Reading a nanobody interface on a bacterial adenylyltransferase

E132 of the target is a good place to start. It is an acidic residue on a helix, with K128 one turn away on one side and I135 about one turn away on the other, so a binder arriving here meets negative charge, positive charge and grease within a short stretch. The target is protein adenylyltransferase from bacteria, and the sequence shown may be one domain of it. Other helices add D102, E106, Q121 and R125, as well as the greasy I105, A109 and L110. A loop supplies V188, and Y190 lies close by.

Target, protein adenylyltransferase: MVKYDVNDSSFDHKHGVLINKLGIKDPEELQSREKDRLVNAYKKAAEKYSENHAFSEKDVCDIHKLFLGDLYEWAGEYRTVDLSSENIRFCHAAYINNHMKDFSIELEALTPFTEDLNKEQILGRLGKIHGELIIIHPFRDGNGRFTRLLCDLLLMQANYLPMAVSEFYNTVFLKKYHEAIQEVWRAVDYSKLISLFDPLVSR

The binder was a nanobody, a single antibody domain that reaches its target mainly through three loops, CDR1, CDR2 and CDR3. Residues in both chains are numbered sequentially along the sequence shown, not by an antibody scheme.

Starting nanobody: QVQLVESGGGLVQAGGSLRLSCAASGFTIRFGTIAWYRQAPGKEREWVAAIITIDGSTKYADSVKGRFTISRDNAKNTVYLQMNSLKPEDTAVYYCYVVLRGKYWGQGTQVTVSA

Predicted starting complex, target first:
Amino acid sequence: MVKYDVNDSSFDHKHGVLINKLGIKDPEELQSREKDRLVNAYKKAAEKYSENHAFSEKDVCDIHKLFLGDLYEWAGEYRTVDLSSENIRFCHAAYINNHMKDFSIELEALTPFTEDLNKEQILGRLGKIHGELIIIHPFRDGNGRFTRLLCDLLLMQANYLPMAVSEFYNTVFLKKYHEAIQEVWRAVDYSKLISLFDPLVSR
Amino acid sequence: QVQLVESGGGLVQAGGSLRLSCAASGFTIRFGTIAWYRQAPGKEREWVAAIITIDGSTKYADSVKGRFTISRDNAKNTVYLQMNSLKPEDTAVYYCYVVLRGKYWGQGTQVTVSA
Repeated sequence: MVKYDVNDSSFDHKHGVLINKLGIKDPEELQSREKDRLVNAYKKAAEKYSENHAFSEKDVCDIHKLFLGDLYEWAGEYRTVDLSSENIRFCHAAYINNHMKDFSIELEALTPFTEDLNKEQILGRLGKIHGELIIIHPFRDGNGRFTRLLCDLLLMQANYLPMAVSEFYNTVFLKKYHEAIQEVWRAVDYSKLISLFDPLVSR
Repeated sequence: QVQLVESGGGLVQAGGSLRLSCAASGFTIRFGTIAWYRQAPGKEREWVAAIITIDGSTKYADSVKGRFTISRDNAKNTVYLQMNSLKPEDTAVYYCYVVLRGKYWGQGTQVTVSA
């Protein structure tokens, strides 16, 4: 099933896959390649960004391209179509540039995560960065995974472990996660998201 | 509707102190990053200080470090700039600024430091 309510030329409806540079038409094969690219992106990003790096809008685009650039022509570039999922209408495509510019001011102020930040401070910053990126949803696909990659880089800057990916396959957790993201969208309130991340953030 | 209202400006002699207030409405400051900027006549607006209100972390321009303190009161939805050891060079209109799914400025408050 398609992830988003959208009808554009980047999706091959006959084969149920995003049109990609490798001509892959099997959904399972494409998913396997995306998994491999994500693992590689973690390694490459950890090498590229120092523990003292303050993250910018350009870095956001570069990380997404590092993840999906070998697979998709649109990787690292903001989408030009509107997207929605799970009763959330993401940022209208016409406004993504302005919203990402505004987000980047905060991103640069909130990063790097340093070892002198306590867990409550880490969770506050993490919830805000994660929640805003998910609501903006700047790319055609890969927004969840690239956002978690960025958040894990920030956690590692402060000498924390990456968050447990397995929880994002847990249906109870996912339901709470979607409710938390709806509060970010509707009310600009990160409290539910922070509470959900608290048991996942450790040294 | 997001609004920021500055107050507390005025005339003070060099070496004196003032406390500026930025009262926010239409959002809770807890989740914002709020900054003070200033603009002297004929000069570009310059950043002075910021508070990341979600965690209370503060940052200052080198020109004001040790003299100015930014703080907050979440219950009053207000951010403060305590300005000590004021110099004539601190004379400017002071603006409160927030980025929260948009960019919002206050109207400004005049600070004048006489020799």

Every structure here was modelled, and every verdict on binding is a prediction drawn from the modelled interface; nothing was measured. Each design was compared with the template, the best design so far, and replaced it only if it was predicted to be better.

The first design carried I52V+D55E, and these edits left the nanobody a much weaker binder, by prediction. Both positions are in CDR2. In the template, I52 packed against the target's L110, while D55 lay against Q121 and formed a salt bridge with R125. The variant could not be placed reliably, so its new contacts are unknown. V52 is smaller and E55 is longer at the same charge, so a poorer fit is a reasonable inference, though the two effects cannot be separated. The template stayed as it was.

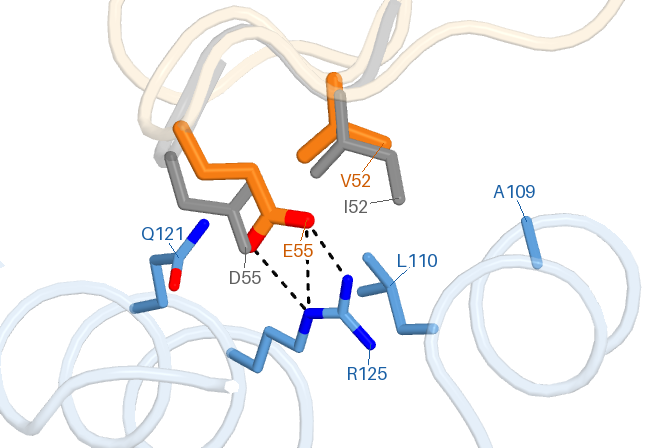
Close-up of I52V+D55E near the target's A109, L110, Q121 and R125, with the old side chains in gray, the new ones in orange and the target's residues in blue. In every panel, a dashed line is a polar contact in that particular model; some don't hold up in repeat predictions, and the text doesn't count them.

The second design carried Y97L+R101V. With Y97L+R101V, this binder was predicted to grip the target far worse. Both residues are in CDR3. Y97 had made only a marginal contact with I105, but R101 paired its charge with E132, packed on V188 and hydrogen-bonded to the backbone of V184 and W185. Valine has no charge or hydrogen-bonding group in its side chain, so it could not replace those polar contacts. That probably mattered, although Y97L changed too and the model gave no dependable placement. The template was kept.

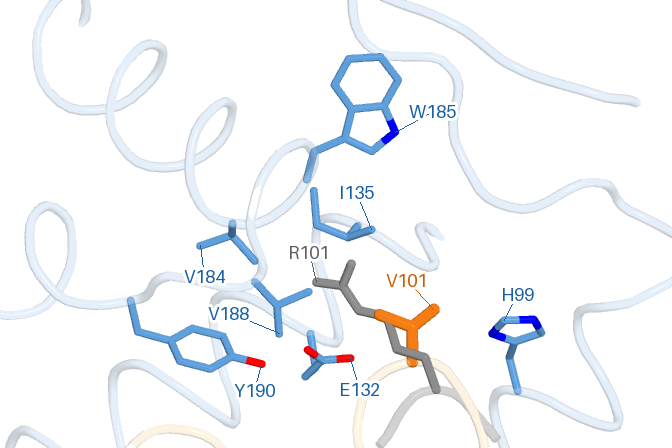
Close-up of R101V near the target's H99, E132, I135, V184, W185, V188 and Y190.

Next came I52T+G102H. Once I52T+G102H was in the sequence, predicted affinity was much lower. I52 had packed on L110 from CDR2, and G102, in CDR3, had used its backbone to hydrogen-bond to D102 of the target. Threonine is more polar than isoleucine and so a less natural partner for leucine, while histidine puts a bulky side chain where there had been none. Either could have contributed; the uncertain pose does not say which. The template did not change.

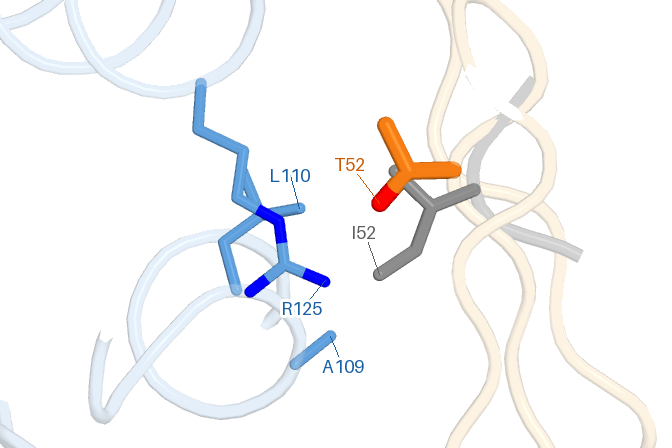
Close-up of I52T near the target's A109, L110 and R125.

The next design held I52M+D55N. Grafting I52M+D55N onto the template was predicted to loosen its grip on the target greatly. The contacts at stake were again I52 against L110, and D55 against Q121 and R125. Asparagine is close to aspartate in size but uncharged, so it could not keep the salt bridge with R125. That is a likely part of the loss, with I52M as a possible partner in it. No trustworthy arrangement of the new side chains emerged, and the template carried on.

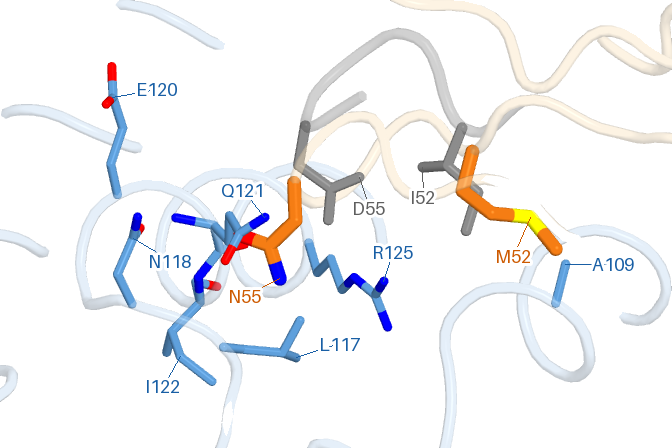
Close-up of I52M+D55N, laid onto the earlier design's pose, near the target's A109, L117, N118, E120, Q121, I122 and R125.

Then came D55I+S57D. Incorporating D55I+S57D was predicted to reduce affinity greatly. In the template both residues addressed R125: D55 through a salt bridge and S57 through a hydrogen bond. The edits removed the negative charge at 55 and introduced one at 57. The result suggests that an acid two positions along did not make up for the lost one, but the variant's position was too uncertain to show its contacts. The template was unchanged.

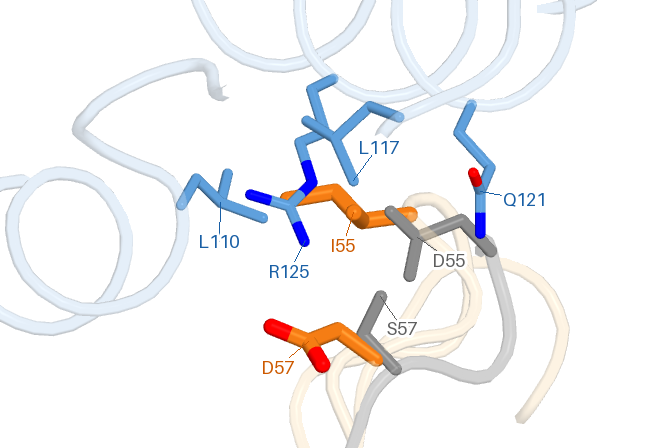
Close-up of D55I+S57D, laid onto the earlier design's pose, near the target's L110, L117, Q121 and R125.

Two CDR3 residues changed in the next design, R101L+K103N. Outcome of R101L+K103N: a complex predicted to be much less stable. R101 had bridged to E132 and K103 had bridged to D102, so the template met two acidic target residues with two basic ones. Leucine and asparagine are both uncharged, and losing both charge pairs is the plainest explanation. How the blame divides is unknown, as the new pose was unreliable. The template remained.

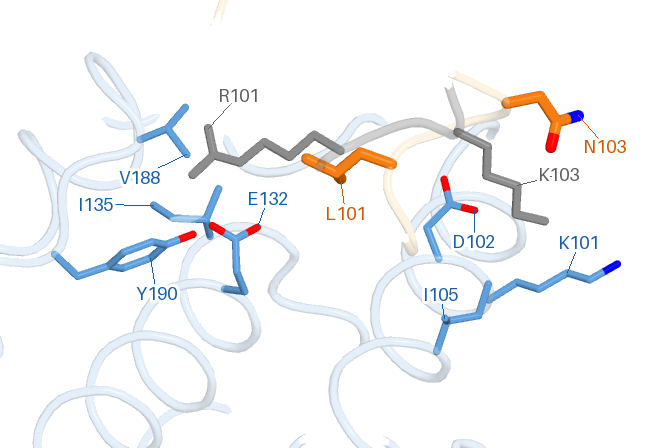
Close-up of R101L+K103N, laid onto the earlier design's pose, near the target's K101, D102, I105, E132, I135, V188 and Y190.

The following design combined R30Q+I54T, one edit in CDR1 and one in CDR2. R30Q+I54T left the nanobody a weaker binder, by prediction. R30 had hydrogen-bonded to S191, and Q30 held no lasting contact with the target. I54 had packed on G124, and T54 still did. The visible loss was therefore at position 30, though the smaller, more polar threonine may also have packed less well. The template was retained.

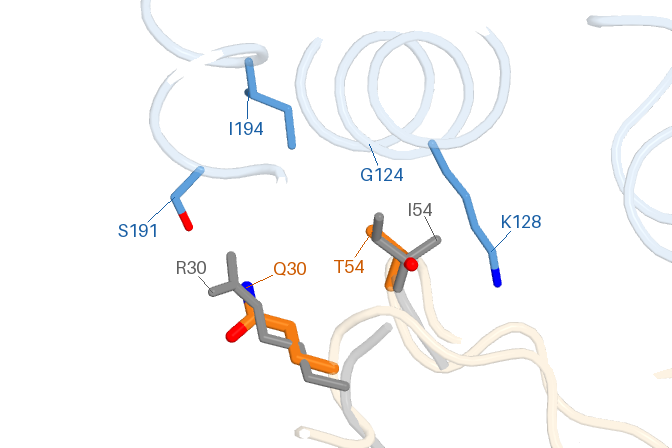
Close-up of R30Q+I54T near the target's G124, K128, S191 and I194.

F31L+G32S altered neighbouring residues in CDR1. With F31L+G32S, the binder was predicted to grip the target far worse. F31 had hydrogen-bonded to K128 through its backbone and laid its ring against D189 and Y190; G32 had come only marginally near K128. Leucine is greasy but not aromatic, so some of the contact with Y190 may have been lost. With no clear pose for the variant, that stays tentative. The template was not replaced.

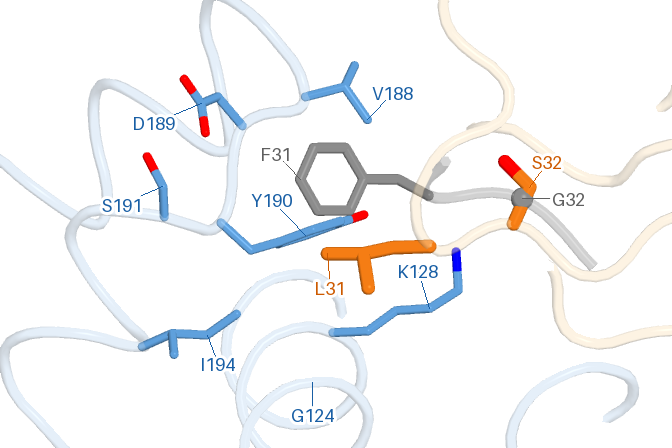
Close-up of F31L+G32S near the target's G124, K128, V188, D189, Y190, S191 and I194.

Next was T33S+V99I. Once T33S+V99I was in the sequence, predicted affinity was lower. In CDR1, S33 gained a hydrogen bond to E106, where T33 had made only slight contact. In CDR3, V99 had packed on D102, I105 and E106, but I99 kept only D102, and the neighbouring G102 lost its backbone hydrogen bond to D102. The larger isoleucine probably fitted less well and disturbed CDR3, outweighing the gain at 33. The template was kept.

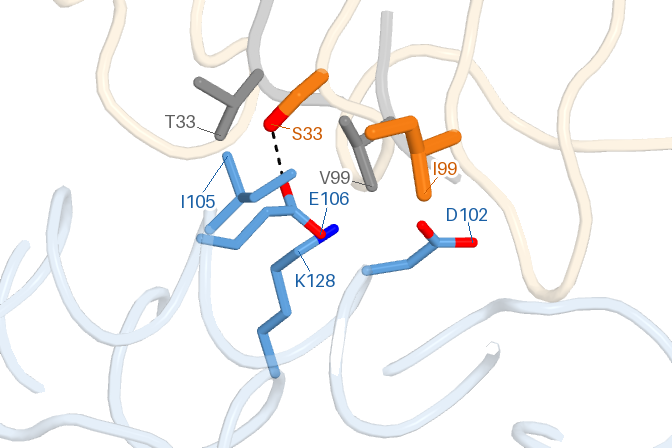
Close-up of T33S+V99I near the target's D102, I105, E106 and K128.

The next pair was F31L+V99T. Grafting F31L+V99T onto the template was predicted to loosen its grip greatly. F31 had been in contact with K128, D189 and Y190, and V99 with D102, I105 and E106. Threonine is about the size of valine but more polar, which suits I105 less well. That may have hurt, as may the loss of the ring at 31; the poorly defined pose leaves both open. The template stood.

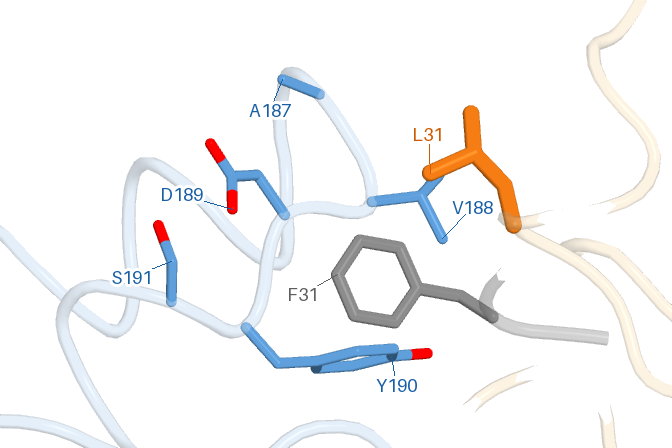
Close-up of F31L near the target's A187, V188, D189, Y190 and S191.

F31Y+T33S changed CDR1 alone. Incorporating F31Y+T33S was predicted to leave affinity about the same. Y31 kept the backbone hydrogen bond to K128 and the packing on D189 and Y190, as expected of another aromatic ring. S33 hydrogen-bonded to E106, yet that extra contact brought no clear predicted gain. With no improvement, the template was not updated.

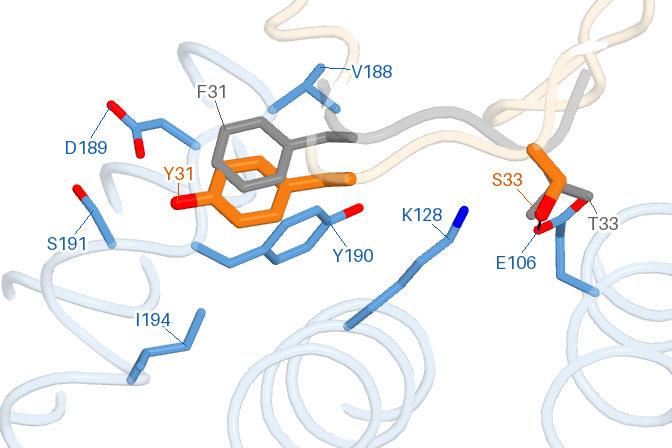
Close-up of F31Y+T33S near the target's E106, K128, V188, D189, Y190, S191 and I194.

The next design carried F31N+R101F. Outcome of F31N+R101F: a complex predicted to be much less stable. F31 had packed on D189 and Y190, and R101 had held E132 and the backbone of V184 and W185. Phenylalanine is large like arginine but cannot pair with an acid, so size alone was probably not enough at 101. F31N changed at the same time, and the modelled placement was too doubtful to divide the effect. The template continued.

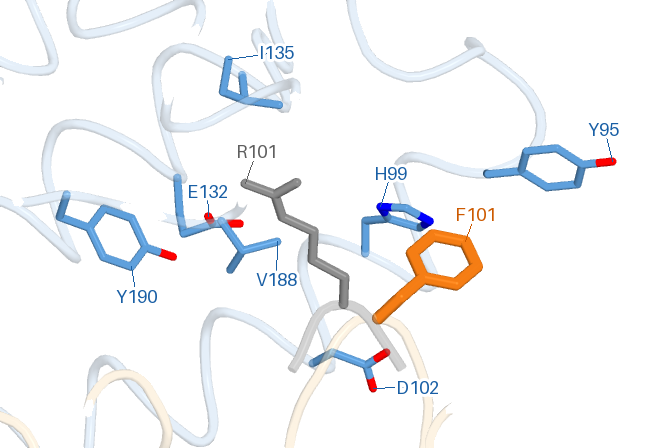
Close-up of R101F, laid onto the earlier design's pose, near the target's Y95, H99, D102, E132, I135, V188 and Y190.

F31T+T33I returned to CDR1. F31T+T33I left the nanobody a stronger binder, by prediction. T31 kept the backbone hydrogen bond to K128 and packed on V188 and Y190, giving up D189. T33 had made little contact, whereas I33 packed on E106 and L110, and I54 gained contact with Y190. The greasy I33 meeting L110 is a plausible source of the gain, but the edits were not tested apart. This design became the template, so T31 and I33 were carried forward.

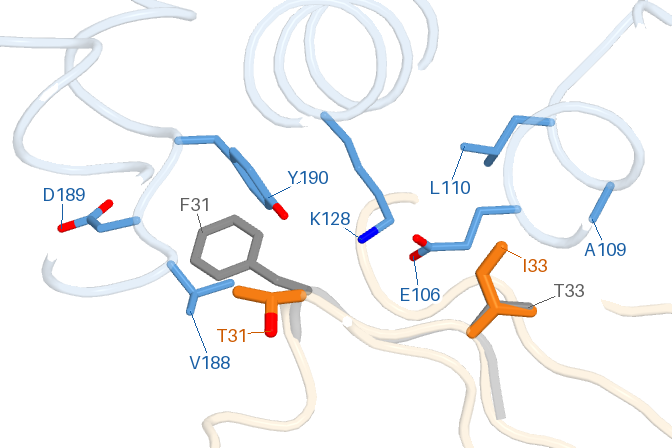
Close-up of F31T+T33I near the target's E106, A109, L110, K128, V188, D189 and Y190.

On that new template came D55Q+G102V. With D55Q+G102V, the binder was predicted to grip the target far worse. D55 had bridged to R125, and the backbone of G102 had hydrogen-bonded to D102. Glutamine is polar but neutral, so the charge pair with R125 could not survive; valine added bulk at a glycine. Both are reasonable suspects, and the unsettled pose favours neither. The template kept D55 and G102.

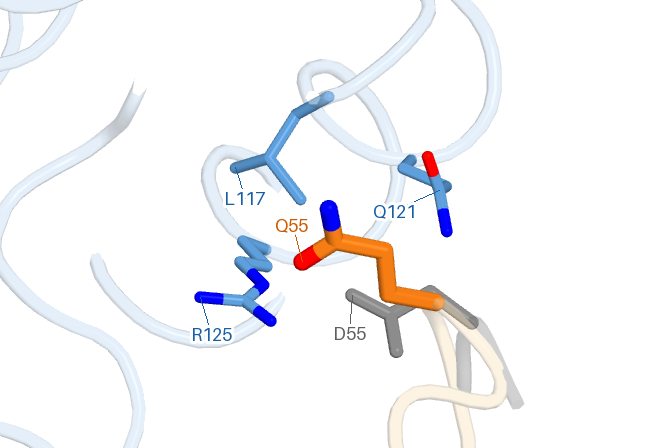
Close-up of D55Q, laid onto the earlier design's pose, near the target's L117, Q121 and R125.

G32E+S57T joined an edit in CDR1 to one in CDR2. Once G32E+S57T was in the sequence, predicted affinity was higher. G32 had made no lasting contact; E32 formed a salt bridge with K128, despite sitting near the like-charged E106. T57 kept the hydrogen bond to R125 that S57 had made. Elsewhere, the backbone of D55 gained a hydrogen bond to Q121, K59 gained one to the backbone of A109, and R101 packed on I135. T31 and R101 lost V188, and I54 lost Y190. The new charge pair probably helped, but S57T may have too. Both edits entered the template.

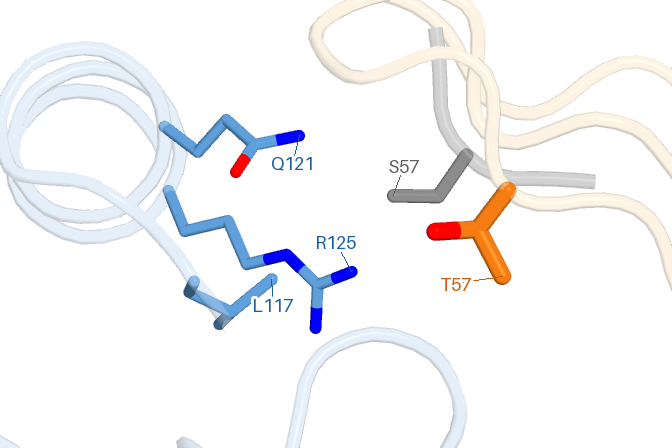
Close-up of S57T near the target's L117, Q121 and R125.

I52L+D55E was tried next in CDR2. Grafting I52L+D55E onto the template was predicted to loosen its grip greatly. Here the contacts were visible: L52 still packed on L110, and E55 still touched Q121 and bridged to R125. What vanished were the backbone hydrogen bond from position 55 to Q121 and the one from T57 to R125. The longer glutamate may have shifted the loop, but these losses alone do not fully explain so large a drop. The template kept I52 and D55.

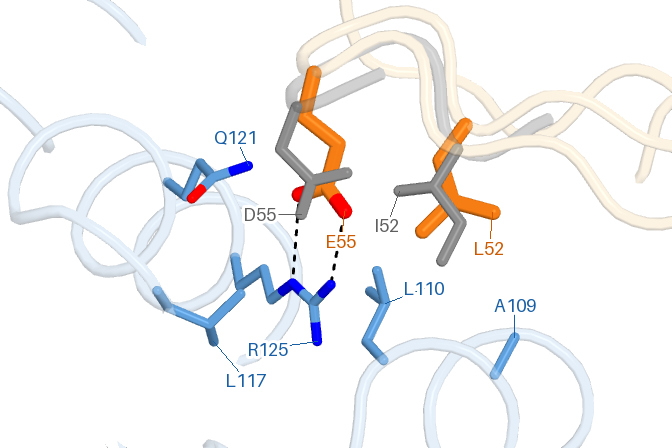
Close-up of I52L+D55E near the target's A109, L110, L117, Q121 and R125.

The next design held T31F+T53V. Incorporating T31F+T53V was predicted to leave affinity about the same. F31 packed on Y190 and I194, but the backbone hydrogen bond to K128 disappeared. Position 53 made no lasting contact before or after. Added greasy contact may have offset the lost hydrogen bond. T31 and T53 stayed in the template.

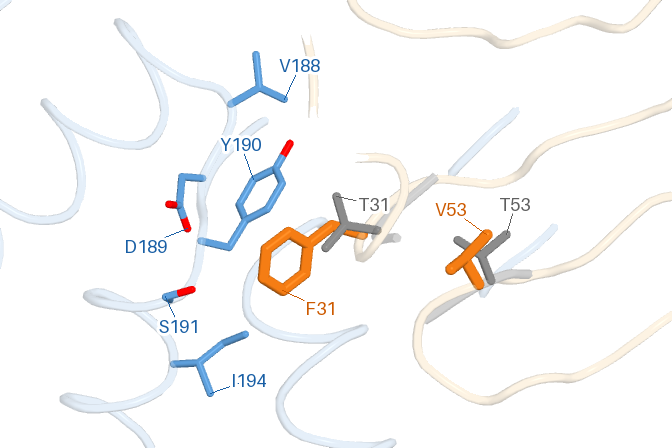
Close-up of T31F+T53V near the target's V188, D189, Y190, S191 and I194.

T31F+K103Q paired the same CDR1 edit with one in CDR3. Outcome of T31F+K103Q: a complex predicted to be about as stable as before. F31 again exchanged the backbone hydrogen bond to K128 for packing on Y190 and I194. K103 had bridged to D102; Q103, polar but neutral, hydrogen-bonded to it instead, and R101 regained V188. The hydrogen bond may have covered for the lost charge pair. The template was left alone.

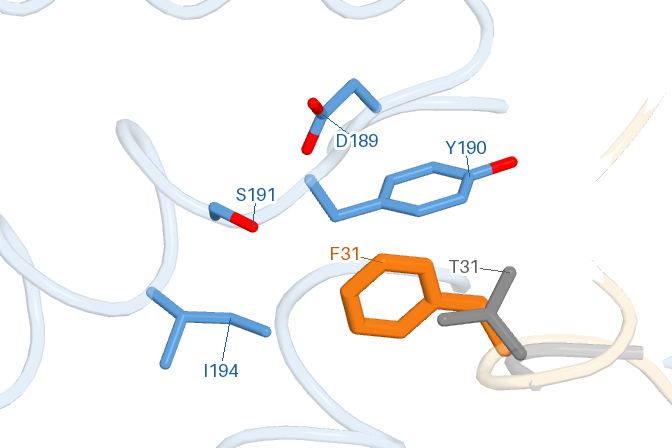
Close-up of T31F near the target's D189, Y190, S191 and I194.

The best design overall was therefore the one with F31T, T33I, G32E and S57T together, predicted to bind far better than the starting nanobody.

Best nanobody: QVQLVESGGGLVQAGGSLRLSCAASGFTIRTEIIAWYRQAPGKEREWVAAIITIDGTTKYADSVKGRFTISRDNAKNTVYLQMNSLKPEDTAVYYCYVVLRGKYWGQGTQVTVSA

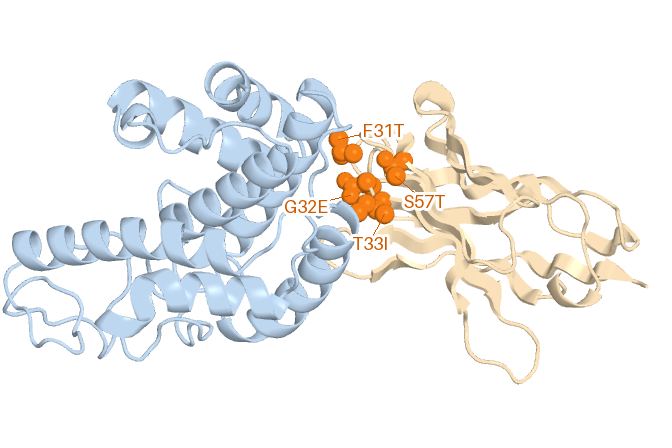
The whole final complex, with the target in pale blue, the binder in pale orange and the side chains that differ from the start as orange spheres.

What does this target want from a binder? The predictions favor keeping an arginine at 101, where it can pair with E132 and reach the backbone of V184 and W185; valine, leucine and phenylalanine all came with large predicted losses. They favor aspartate at 55, facing R125 and Q121. Glutamate, asparagine, glutamine and isoleucine all fared much worse there, so charge alone does not seem to suffice. Isoleucine at 52, against L110, also looks worth keeping, since valine, threonine, methionine and leucine all appeared in much weaker designs. Every one of those edits had a partner, however, so no single position has been proved decisive.

In CDR1, the predictions favor a greasy isoleucine at 33 near L110 and an acid at 32 near K128, each supported by one improved pair. Position 31 is more forgiving: threonine, phenylalanine and tyrosine all appeared in designs that held level or improved, while leucine and asparagine appeared only in much weaker ones. In CDR2, threonine at 57 keeps the hydrogen bond to R125. In CDR3, valine at 99 suits the patch around I105, and glycine at 102 is best left without a side chain. Position 103 needs a polar partner for D102; lysine and glutamine both served, while asparagine failed only alongside the loss of R101. The main things to avoid are giving up the charges that face E132 and R125, and adding bulk where CDR3 lies close to D102.